Designing a minibinder against UPF0102 protein A6M21_15440

A strand edge and the helix beside it pose a double chemical problem. The strand has backbone groups to hydrogen-bond, while both elements mix greasy side chains with polar ones that are costly to strip of water. The bacterial UPF0102 protein A6M21_15440 presents such a site.

Target sequence: MTLRRQALGRRGEEAAARYLTGLGYRVVVRNFRCPEGEIDLIVLDGGILVFVEVRSRSTDAFGLPQESVTVRKQKKVRRVAGYYLSLSGGHRGPMRFDVLAVKFGRTGELEGLEHIKNAF

Starting binder, 85 residues: MKKVEDMTPEEQAELVKEKQKKVKSKPDDEGLIELGRVLKKIYKKLRRQVKKGKMSKEEAKQLLKKFYSAVGVNSEGMDLDLFLQ

Predicted structure:
Amino acid sequence: MTLRRQALGRRGEEAAARYLTGLGYRVVVRNFRCPEGEIDLIVLDGGILVFVEVRSRSTDAFGLPQESVTVRKQKKVRRVAGYYLSLSGGHRGPMRFDVLAVKFGRTGELEGLEHIKNAF
Amino acid sequence: MKKVEDMTPEEQAELVKEKQKKVKSKPDDEGLIELGRVLKKIYKKLRRQVKKGKMSKEEAKQLLKKFYSAVGVNSEGMDLDLFLQ
Repeated sequence: MTLRRQALGRRGEEAAARYLTGLGYRVVVRNFRCPEGEIDLIVLDGGILVFVEVRSRSTDAFGLPQESVTVRKQKKVRRVAGYYLSLSGGHRGPMRFDVLAVKFGRTGELEGLEHIKNAF
Repeated sequence: MKKVEDMTPEEQAELVKEKQKKVKSKPDDEGLIELGRVLKKIYKKLRRQVKKGKMSKEEAKQLLKKFYSAVGVNSEGMDLDLFLQ
């Protein structure tokens, strides 16, 4: 993974965390990593445990027209979420999986953020 | 047989490592379920020890970091205070 893509990803995750915190969510874990894979953010929306996949892109990039999460990635994220629940002692209440699509402009400014609740 | 909550932290760490090895070897979620059962008992003991004043929150957090490290989990990004409530 190139340094430019790593920096873009980190900026996207930071923007996502600020956005969610501004809405009153509580960040429980940033960059959860385990042997089964990774989840970008785990947050609480009140009593709802939310697993968040962050997708970042720049206006200067010739990227894909959409930021959908593949079925394979969805299954991976669900398996990692199960690992987290085993480690944390479970969660009594509803859970969901969200996508935050983050777009940066040519000078690095945040151009847009789309919060897709229950994305998968 | 010694109950999980009666084990020393060192014995608990070894049990956690043992259960983690089974996570990949089990065909379904059985390994994760077993690991979760062990961790729930450890969490319950840690919370009780902190509540009774027998252990500080900081001591309990260090033990949790040790257990997570034993199973290859990065605890640096976690709000561990939530796990000890």

All structures and binding outcomes here come from computation, not measurement. The starting binder lays its helices against the target helix and pairs a short strand with the target's strand edge. Each round makes substitutions in the incumbent, the best design so far, and they carry forward only if the variant displaces it.

1. L32T/V73L/D79R alters three binder sites. L32 in helix 2 rests on target Y83, loop residue V73 sits among target F32, C34, Y83 and L87, and loop residue D79 forms a salt bridge with target R26. The mutant is predicted to bind less avidly than the incumbent. No reliable pose emerges. Charge reversal beside target R26 is one plausible cause.

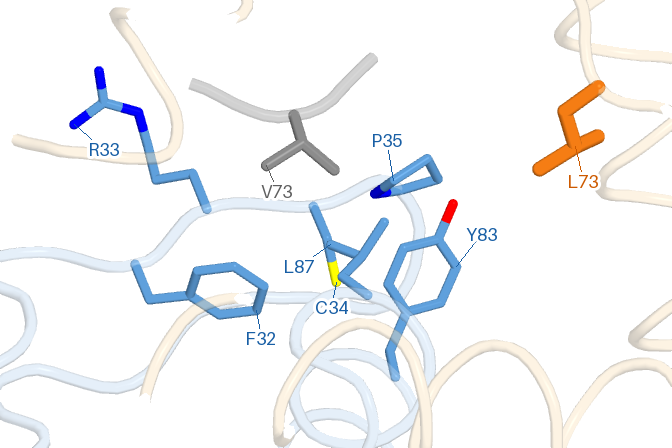
V73L overlaid on the earlier pose, with the old side chain gray, the new one orange, and target residues including F32, C34, Y83 and L87 blue. Here and below, any dashes link polar atoms that lie close in one sampled model; some don't hold up in repeat predictions, and the text doesn't count them.

2. The change is K24I/Y43E/N74H. Binder K24 in helix 1 grazes target P35 and E36, Y43 in helix 2 hydrogen-bonds to the target L87 backbone, and strand residue N74 pairs with target R33. The predicted hold on the target is looser. The variant cannot be placed with confidence; perhaps glutamate is a poor cover for the end of the target helix.

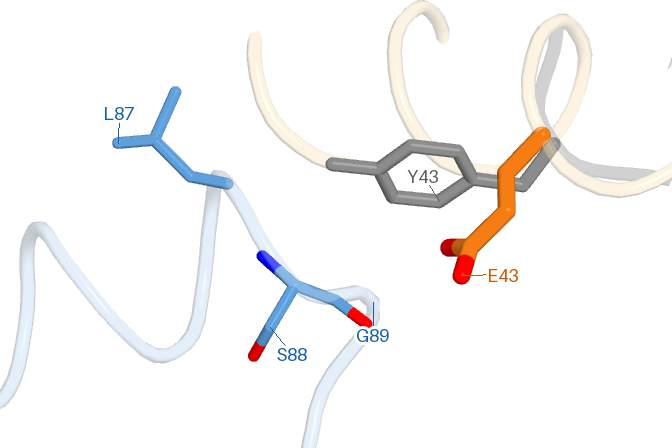
Y43E overlaid on the earlier pose, near target L87, S88 and G89.

3. Binder L32 touches target Y83, the backbone of V71 in helix 3 bonds to that tyrosine, and strand residue M78 lies on target V29 and F32. Introduce L32Y/V71R/M78I and you get a decline in predicted binding. The docking is uncertain, though a bulky ring at 32 or a shorter reach at 78 could spoil the fit.

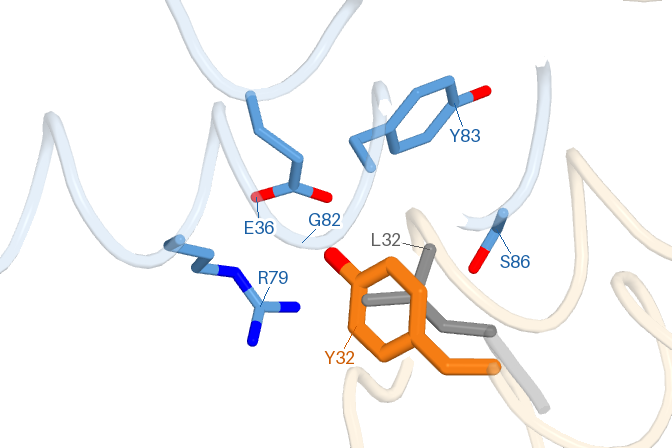
L32Y overlaid on the earlier pose, near target G82, Y83 and S86.

4. K65Q/G77D/F83D replaces binder K65 in helix 3, which has no steady partner, strand residue G77, paired with target R30, and F83 in helix 4, which covers target Y84 and S88. The modelled interaction loses strength against the incumbent. No dependable pose results. Trading an aromatic ring for a carboxylate probably sacrifices nonpolar packing.

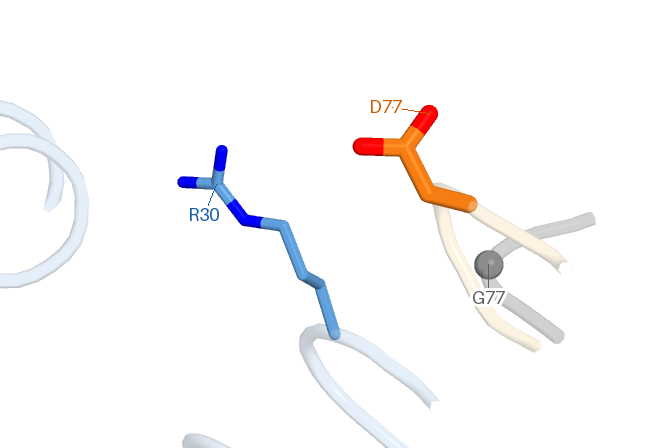
G77D beside target R30.

5. Next is L32M, at the binder leucine that touches target Y83 and bonds through its backbone to target S86. Predicted binding holds about level, and the incumbent stays. Methionine lies against both residues without that bond, while binder S25 gains a hydrogen bond to target E36. A flexible nonpolar chain seems an adequate substitute.

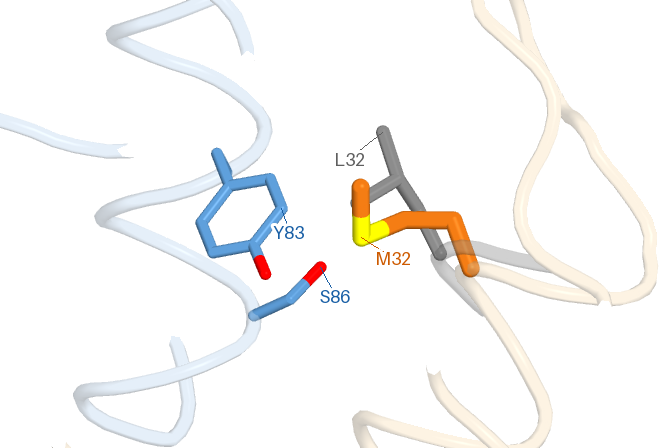
L32M beside target Y83 and S86.

6. Binder L39 in helix 2 and Y68 in helix 3 both press on target L87. When it comes to L39F/Y68R, predicted binding gets better, and this becomes the incumbent. Both new side chains still meet L87. Binder L32 now reaches target R79, and binder N74 adds hydrogen bonds to the target backbone at N31 and R33. Phenylalanine may cover the leucine more fully, but neither substitution is tested alone.

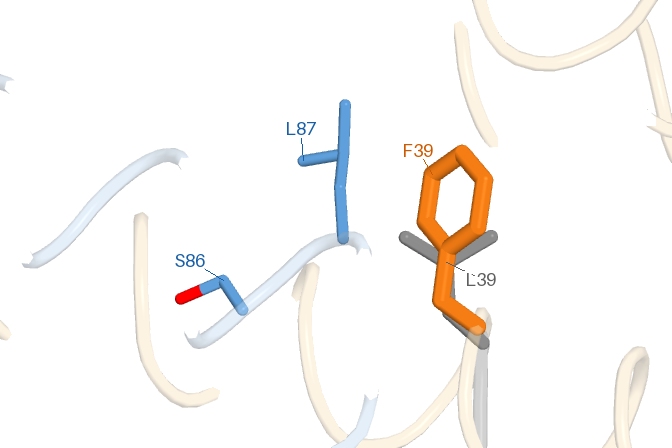
L39F beside target S86 and L87.

7. R68Y/G77Y/M78R changes binder R68 on target L87, G77 paired with target R30, and M78, currently on target V29 and Y84. The mutant is expected to bind more avidly than the incumbent, and replaces it. Binder Y68 only brushes L87, while Y77 lies on V29 without the old backbone bond. Binder R78 pairs with target V28 and touches V27 and the like-charged R30. Added packing from the ring at 77 may outweigh that repulsion.

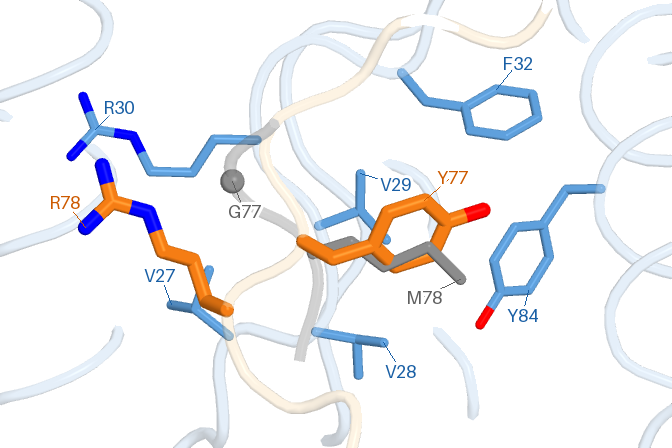
M78R and G77Y with target V27 to R30, F32 and Y84.

8. The change is S25Y/E76W/L82W. Binder loop residue S25 hydrogen-bonds to target E36, strand residue E76 pairs with target R30, and L82 in helix 4 touches target V28 and L44. The predicted hold is far looser. With no trustworthy pose, crowding by the large rings is only a guess.

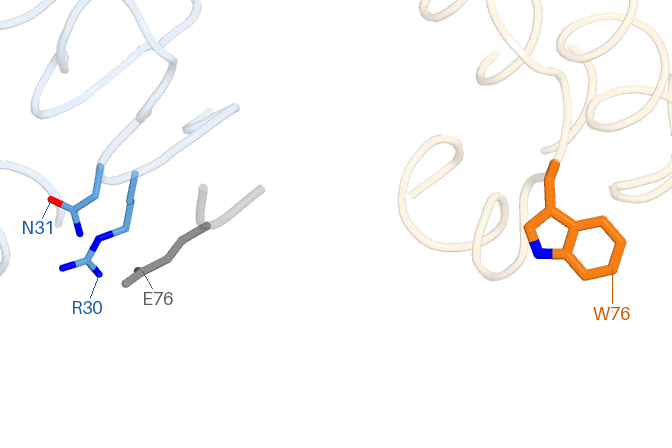
E76W overlaid on the earlier pose, near target R30 and N31.

9. Binder strand residue S75 touches target F32 and bonds to the R33 backbone, while binder D79 bridges to target R26 and pairs with V28. Introduce S75W/D79Y and you get a decline in computed binding. Tryptophan spreads over target V29, F32, Y84 and S88, and tyrosine over V28 and V29. The old polar links vanish, as does the pairing of binder E76 with target R30. Extra greasy contact apparently cannot repay those losses.

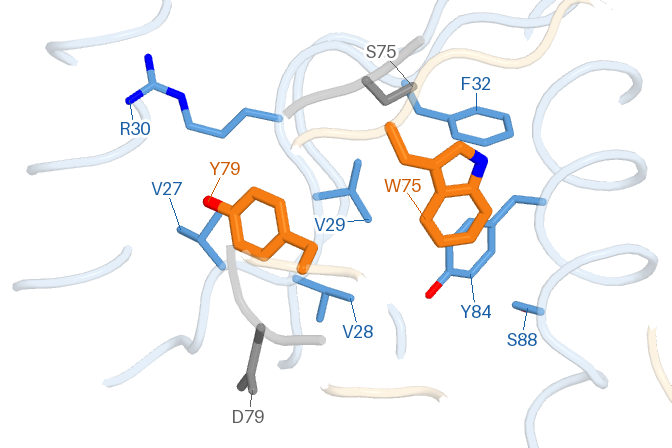
S75W and D79Y with target V28, V29, F32, Y84 and S88.

10. L32Y/Y68V replaces binder L32, lying on target Y83 and S86, and Y68, in glancing contact with target L87. The modelled interaction loses a great deal of strength against the incumbent. The binder's placement is unresolved. L32Y also features in the loss of round 3, hinting that a rigid ring fits poorly, though neither round isolates it.

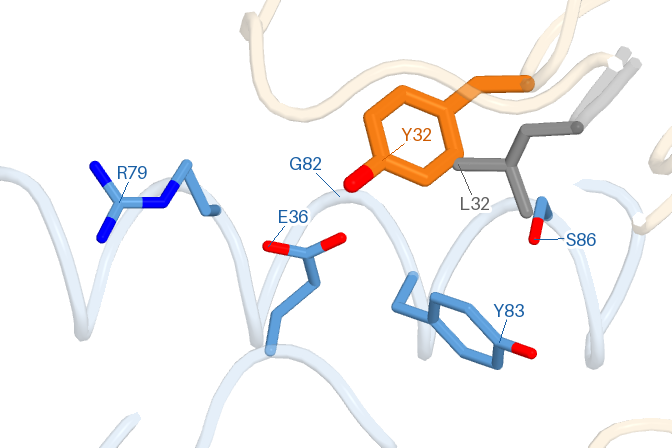
L32Y with target E36, R79, G82, Y83 and S86.

11. Next is F39R/Y77E/D79P, affecting binder F39 on target L87, Y77 on target V29, and D79 at target R26 and V28. Predicted binding worsens sharply, and no convincing complex appears. Charges replace rings that face nonpolar partners, and proline has neither a carboxylate nor a backbone NH, so any of the three could contribute.

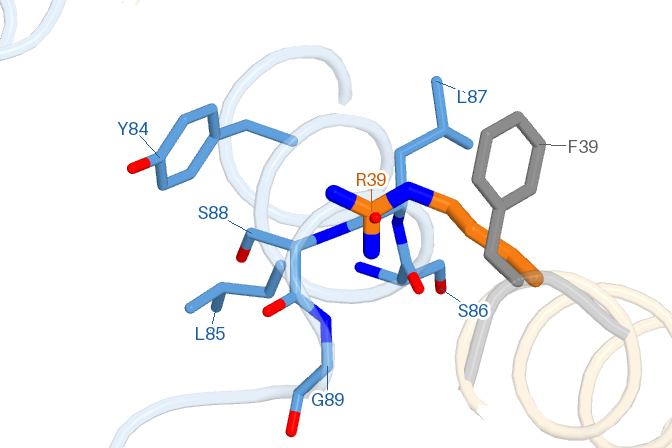
F39R overlaid on the earlier pose, near target Y84 to G89.

12. Binder V73 nestles among target F32, C34, Y83 and L87, with binder S75 against target F32 and R33. When it comes to V73G/S75W, predicted binding gets much worse. The variant finds no settled pose. Since a design carrying S75W still docks in round 9, suspicion falls on glycine, which would empty the pocket and loosen the loop.

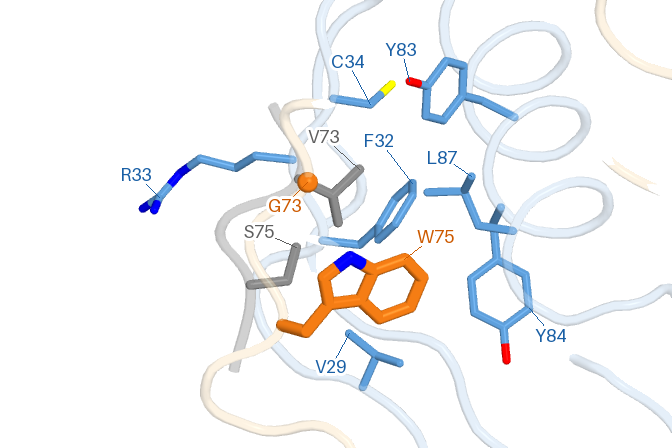
S75W and V73G with target F32, C34, Y83, Y84 and L87.

13. Q20Y/V73Y changes binder Q20 in helix 1, hydrogen-bonded to target Y83, and the same pocket valine. The mutant is expected to bind about as the incumbent does, and is not kept. The pose changes: binder Y20 meets target G82, while Y73 leaves target F32 and C34 and lies on Y83, S86 and L87. The larger rings seem to be accommodated by repositioning the binder.

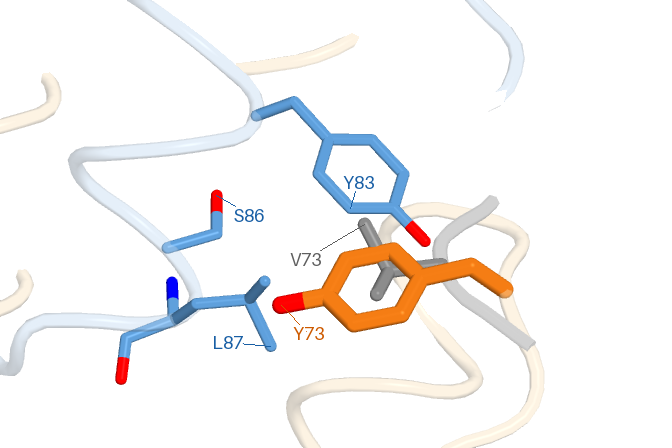
V73Y with target Y83, S86 and L87, the old binder overlaid on the new pose.

14. The change is R78M alone, at the binder arginine that pairs with target V28 and lies against V27 and R30. The predicted hold is tighter, giving a new incumbent. Methionine settles on target V29 and F32. Binder Y77 moves from target V29 to V27 and V28 and pairs with the R30 backbone, while binder S75 loses its contacts. The gain likely reflects relief of charge repulsion and a better nonpolar match, suggesting that round 7 succeeds despite its arginine.

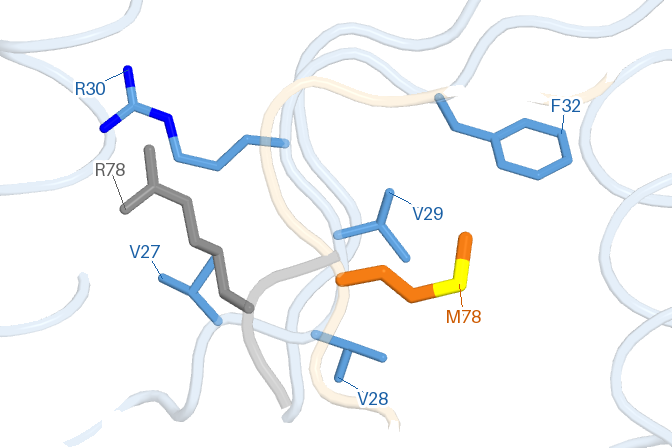
R78M with target V27 to R30 and F32.

15. Binder E76 pairs with target R30 and touches N31, and binder F83 covers target Y84 and S88. Introduce E76P/F83D and you get a steep decline in predicted binding. Neither new residue keeps a steady contact, and binder Y77 loses the target strand, although binder Y68 gains a bond to the target L87 backbone. Proline probably interrupts strand pairing, while aspartate, as in round 4, removes a packing ring.

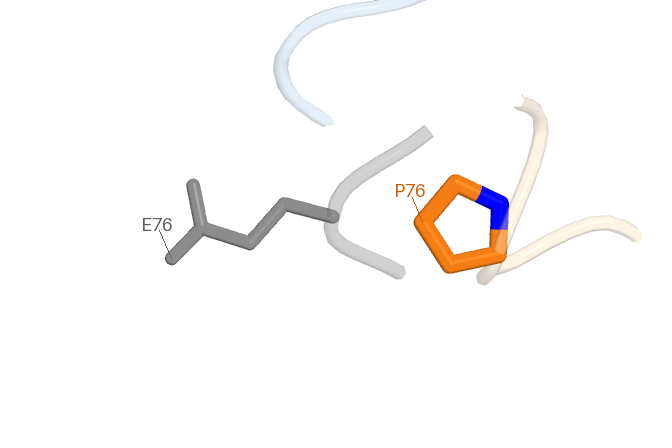
E76P, the old binder overlaid on the new pose, with no target residue near enough to draw.

16. V71Y/E76R replaces binder V71, now just skimming target P35, Y83 and L87, and E76, at target R30 and N31. The modelled interaction gains strength over the incumbent, and both substitutions carry forward. Arginine keeps the backbone pairing, reaches target R10 and forms a salt bridge with target E13. The binder's Y71 backbone bonds to target Y83 as binder Q20 lets go, and binder L35 joins in on target Y83 and S86. The new charge pair is an attractive explanation, but better helix seating may share the credit.

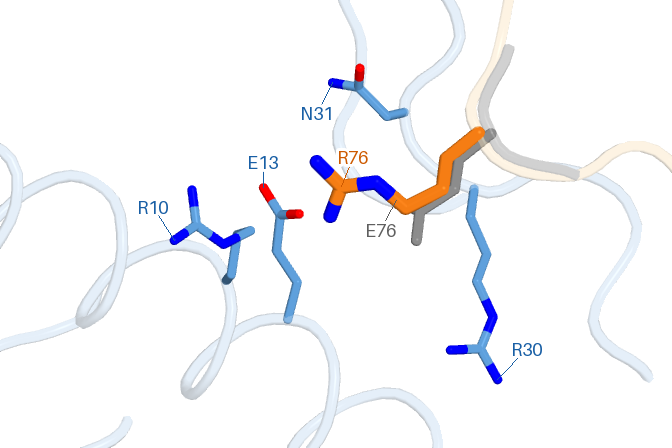
E76R with target R10, E13, R30 and N31.

17. Next is Q12M/Y43L/Y68H. Binder Q12 in helix 1 has no lasting contact, Y43 lies on target L87 and S88 and bonds to the L87 backbone, and Y68 also touches L87. Predicted binding worsens. Methionine stays unengaged and histidine still meets L87, but leucine retains only S88, and binder L35 loses its packing. Removing the ring and hydroxyl at 43 is the likeliest cause.

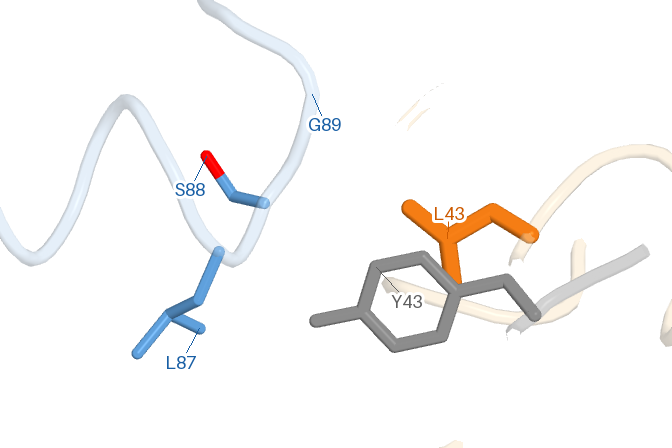
Y43L with target L87, S88 and G89.

18. Binder F39 rests on target L87, and binder Y77 lies across target V27, V28 and R30. When it comes to F39L/Y77G, predicted binding gets far worse. No pose is credible. Both positions revert to smaller starting residues, presumably thinning the packing on helix and strand together.

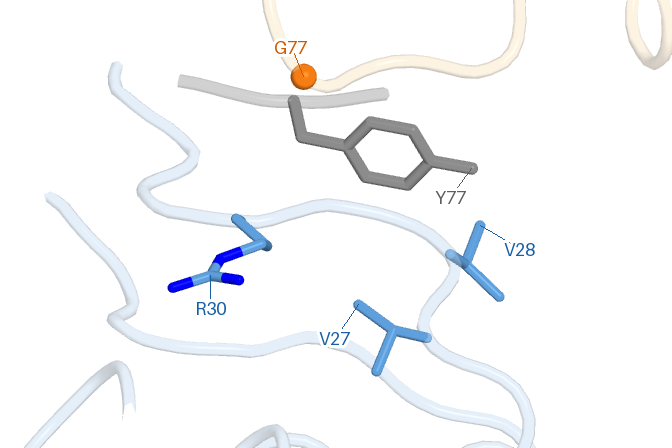
Y77G with target V27, V28 and R30.

19. F39L/D79H changes the same phenylalanine on target L87, along with binder D79, which bridges to target R26 and pairs with V28. The mutant is predicted to bind far less avidly than the incumbent. Its docking remains undefined. Reduced cover of L87 and loss of the negative charge could both matter.

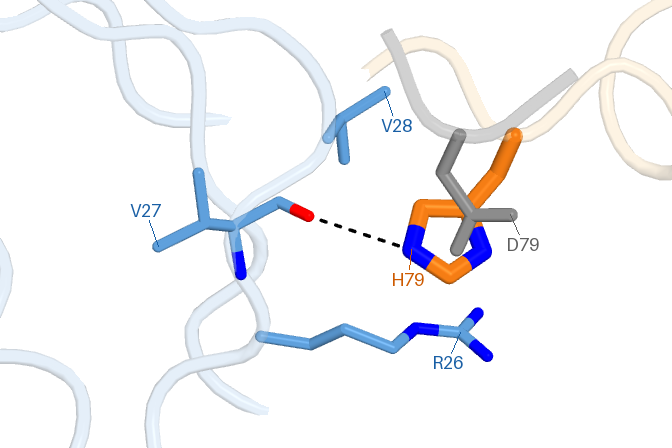
D79H with target R26, V27 and V28.

The best design overall comes from round 16. It differs from the start by L39F/V71Y/E76R/G77Y and is predicted to bind far better, with a confidently modelled interface.

Final sequence: MKKVEDMTPEEQAELVKEKQKKVKSKPDDEGLIELGRVFKKIYKKLRRQVKKGKMSKEEAKQLLKKFYSAYGVNSRYMDLDLFLQ

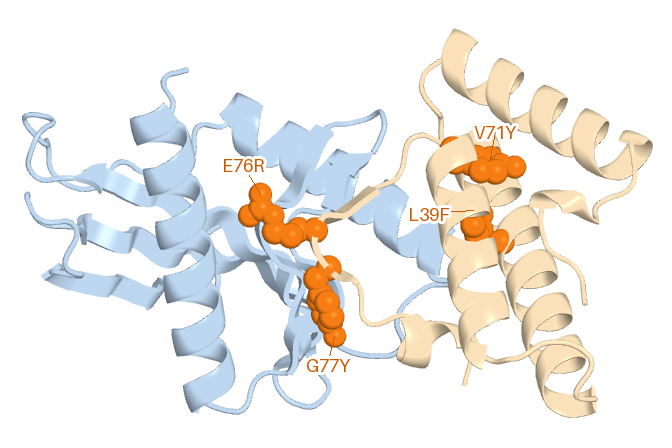
The final complex, with the target pale blue, the binder pale orange and side chains that differ from the start as orange spheres.

The predictions favor a binder that grips the target helix and strand edge together. On the helix, they favor leucine or methionine at binder position 32 against target Y83, and aromatic binder residues F39, Y43 and Y68 around target L87, although 68 also accepts arginine in one improved design. Binder V73 fills the pocket between helix and strand, Y71 offers its backbone to target Y83, and F83 covers target Y84.

Along the edge, they favor backbone pairing through binder positions 74, 76, 77 and 79, with side chains matched to their neighbors: arginine at 76 for target E13, tyrosine at 77 over target V27 and V28, methionine at 78 on target V29 and F32, and aspartate at 79 for target R26.

They disfavor proline in the pairing segment, arginine at 78, tyrosine at 32, glycine at 73, loss of the acid at 79, and smaller or charged replacements for the rings at 39, 43, 77 and 83. Only positions 32 and 78 are tested by single substitutions, so most of these preferences are inferred from changes made together.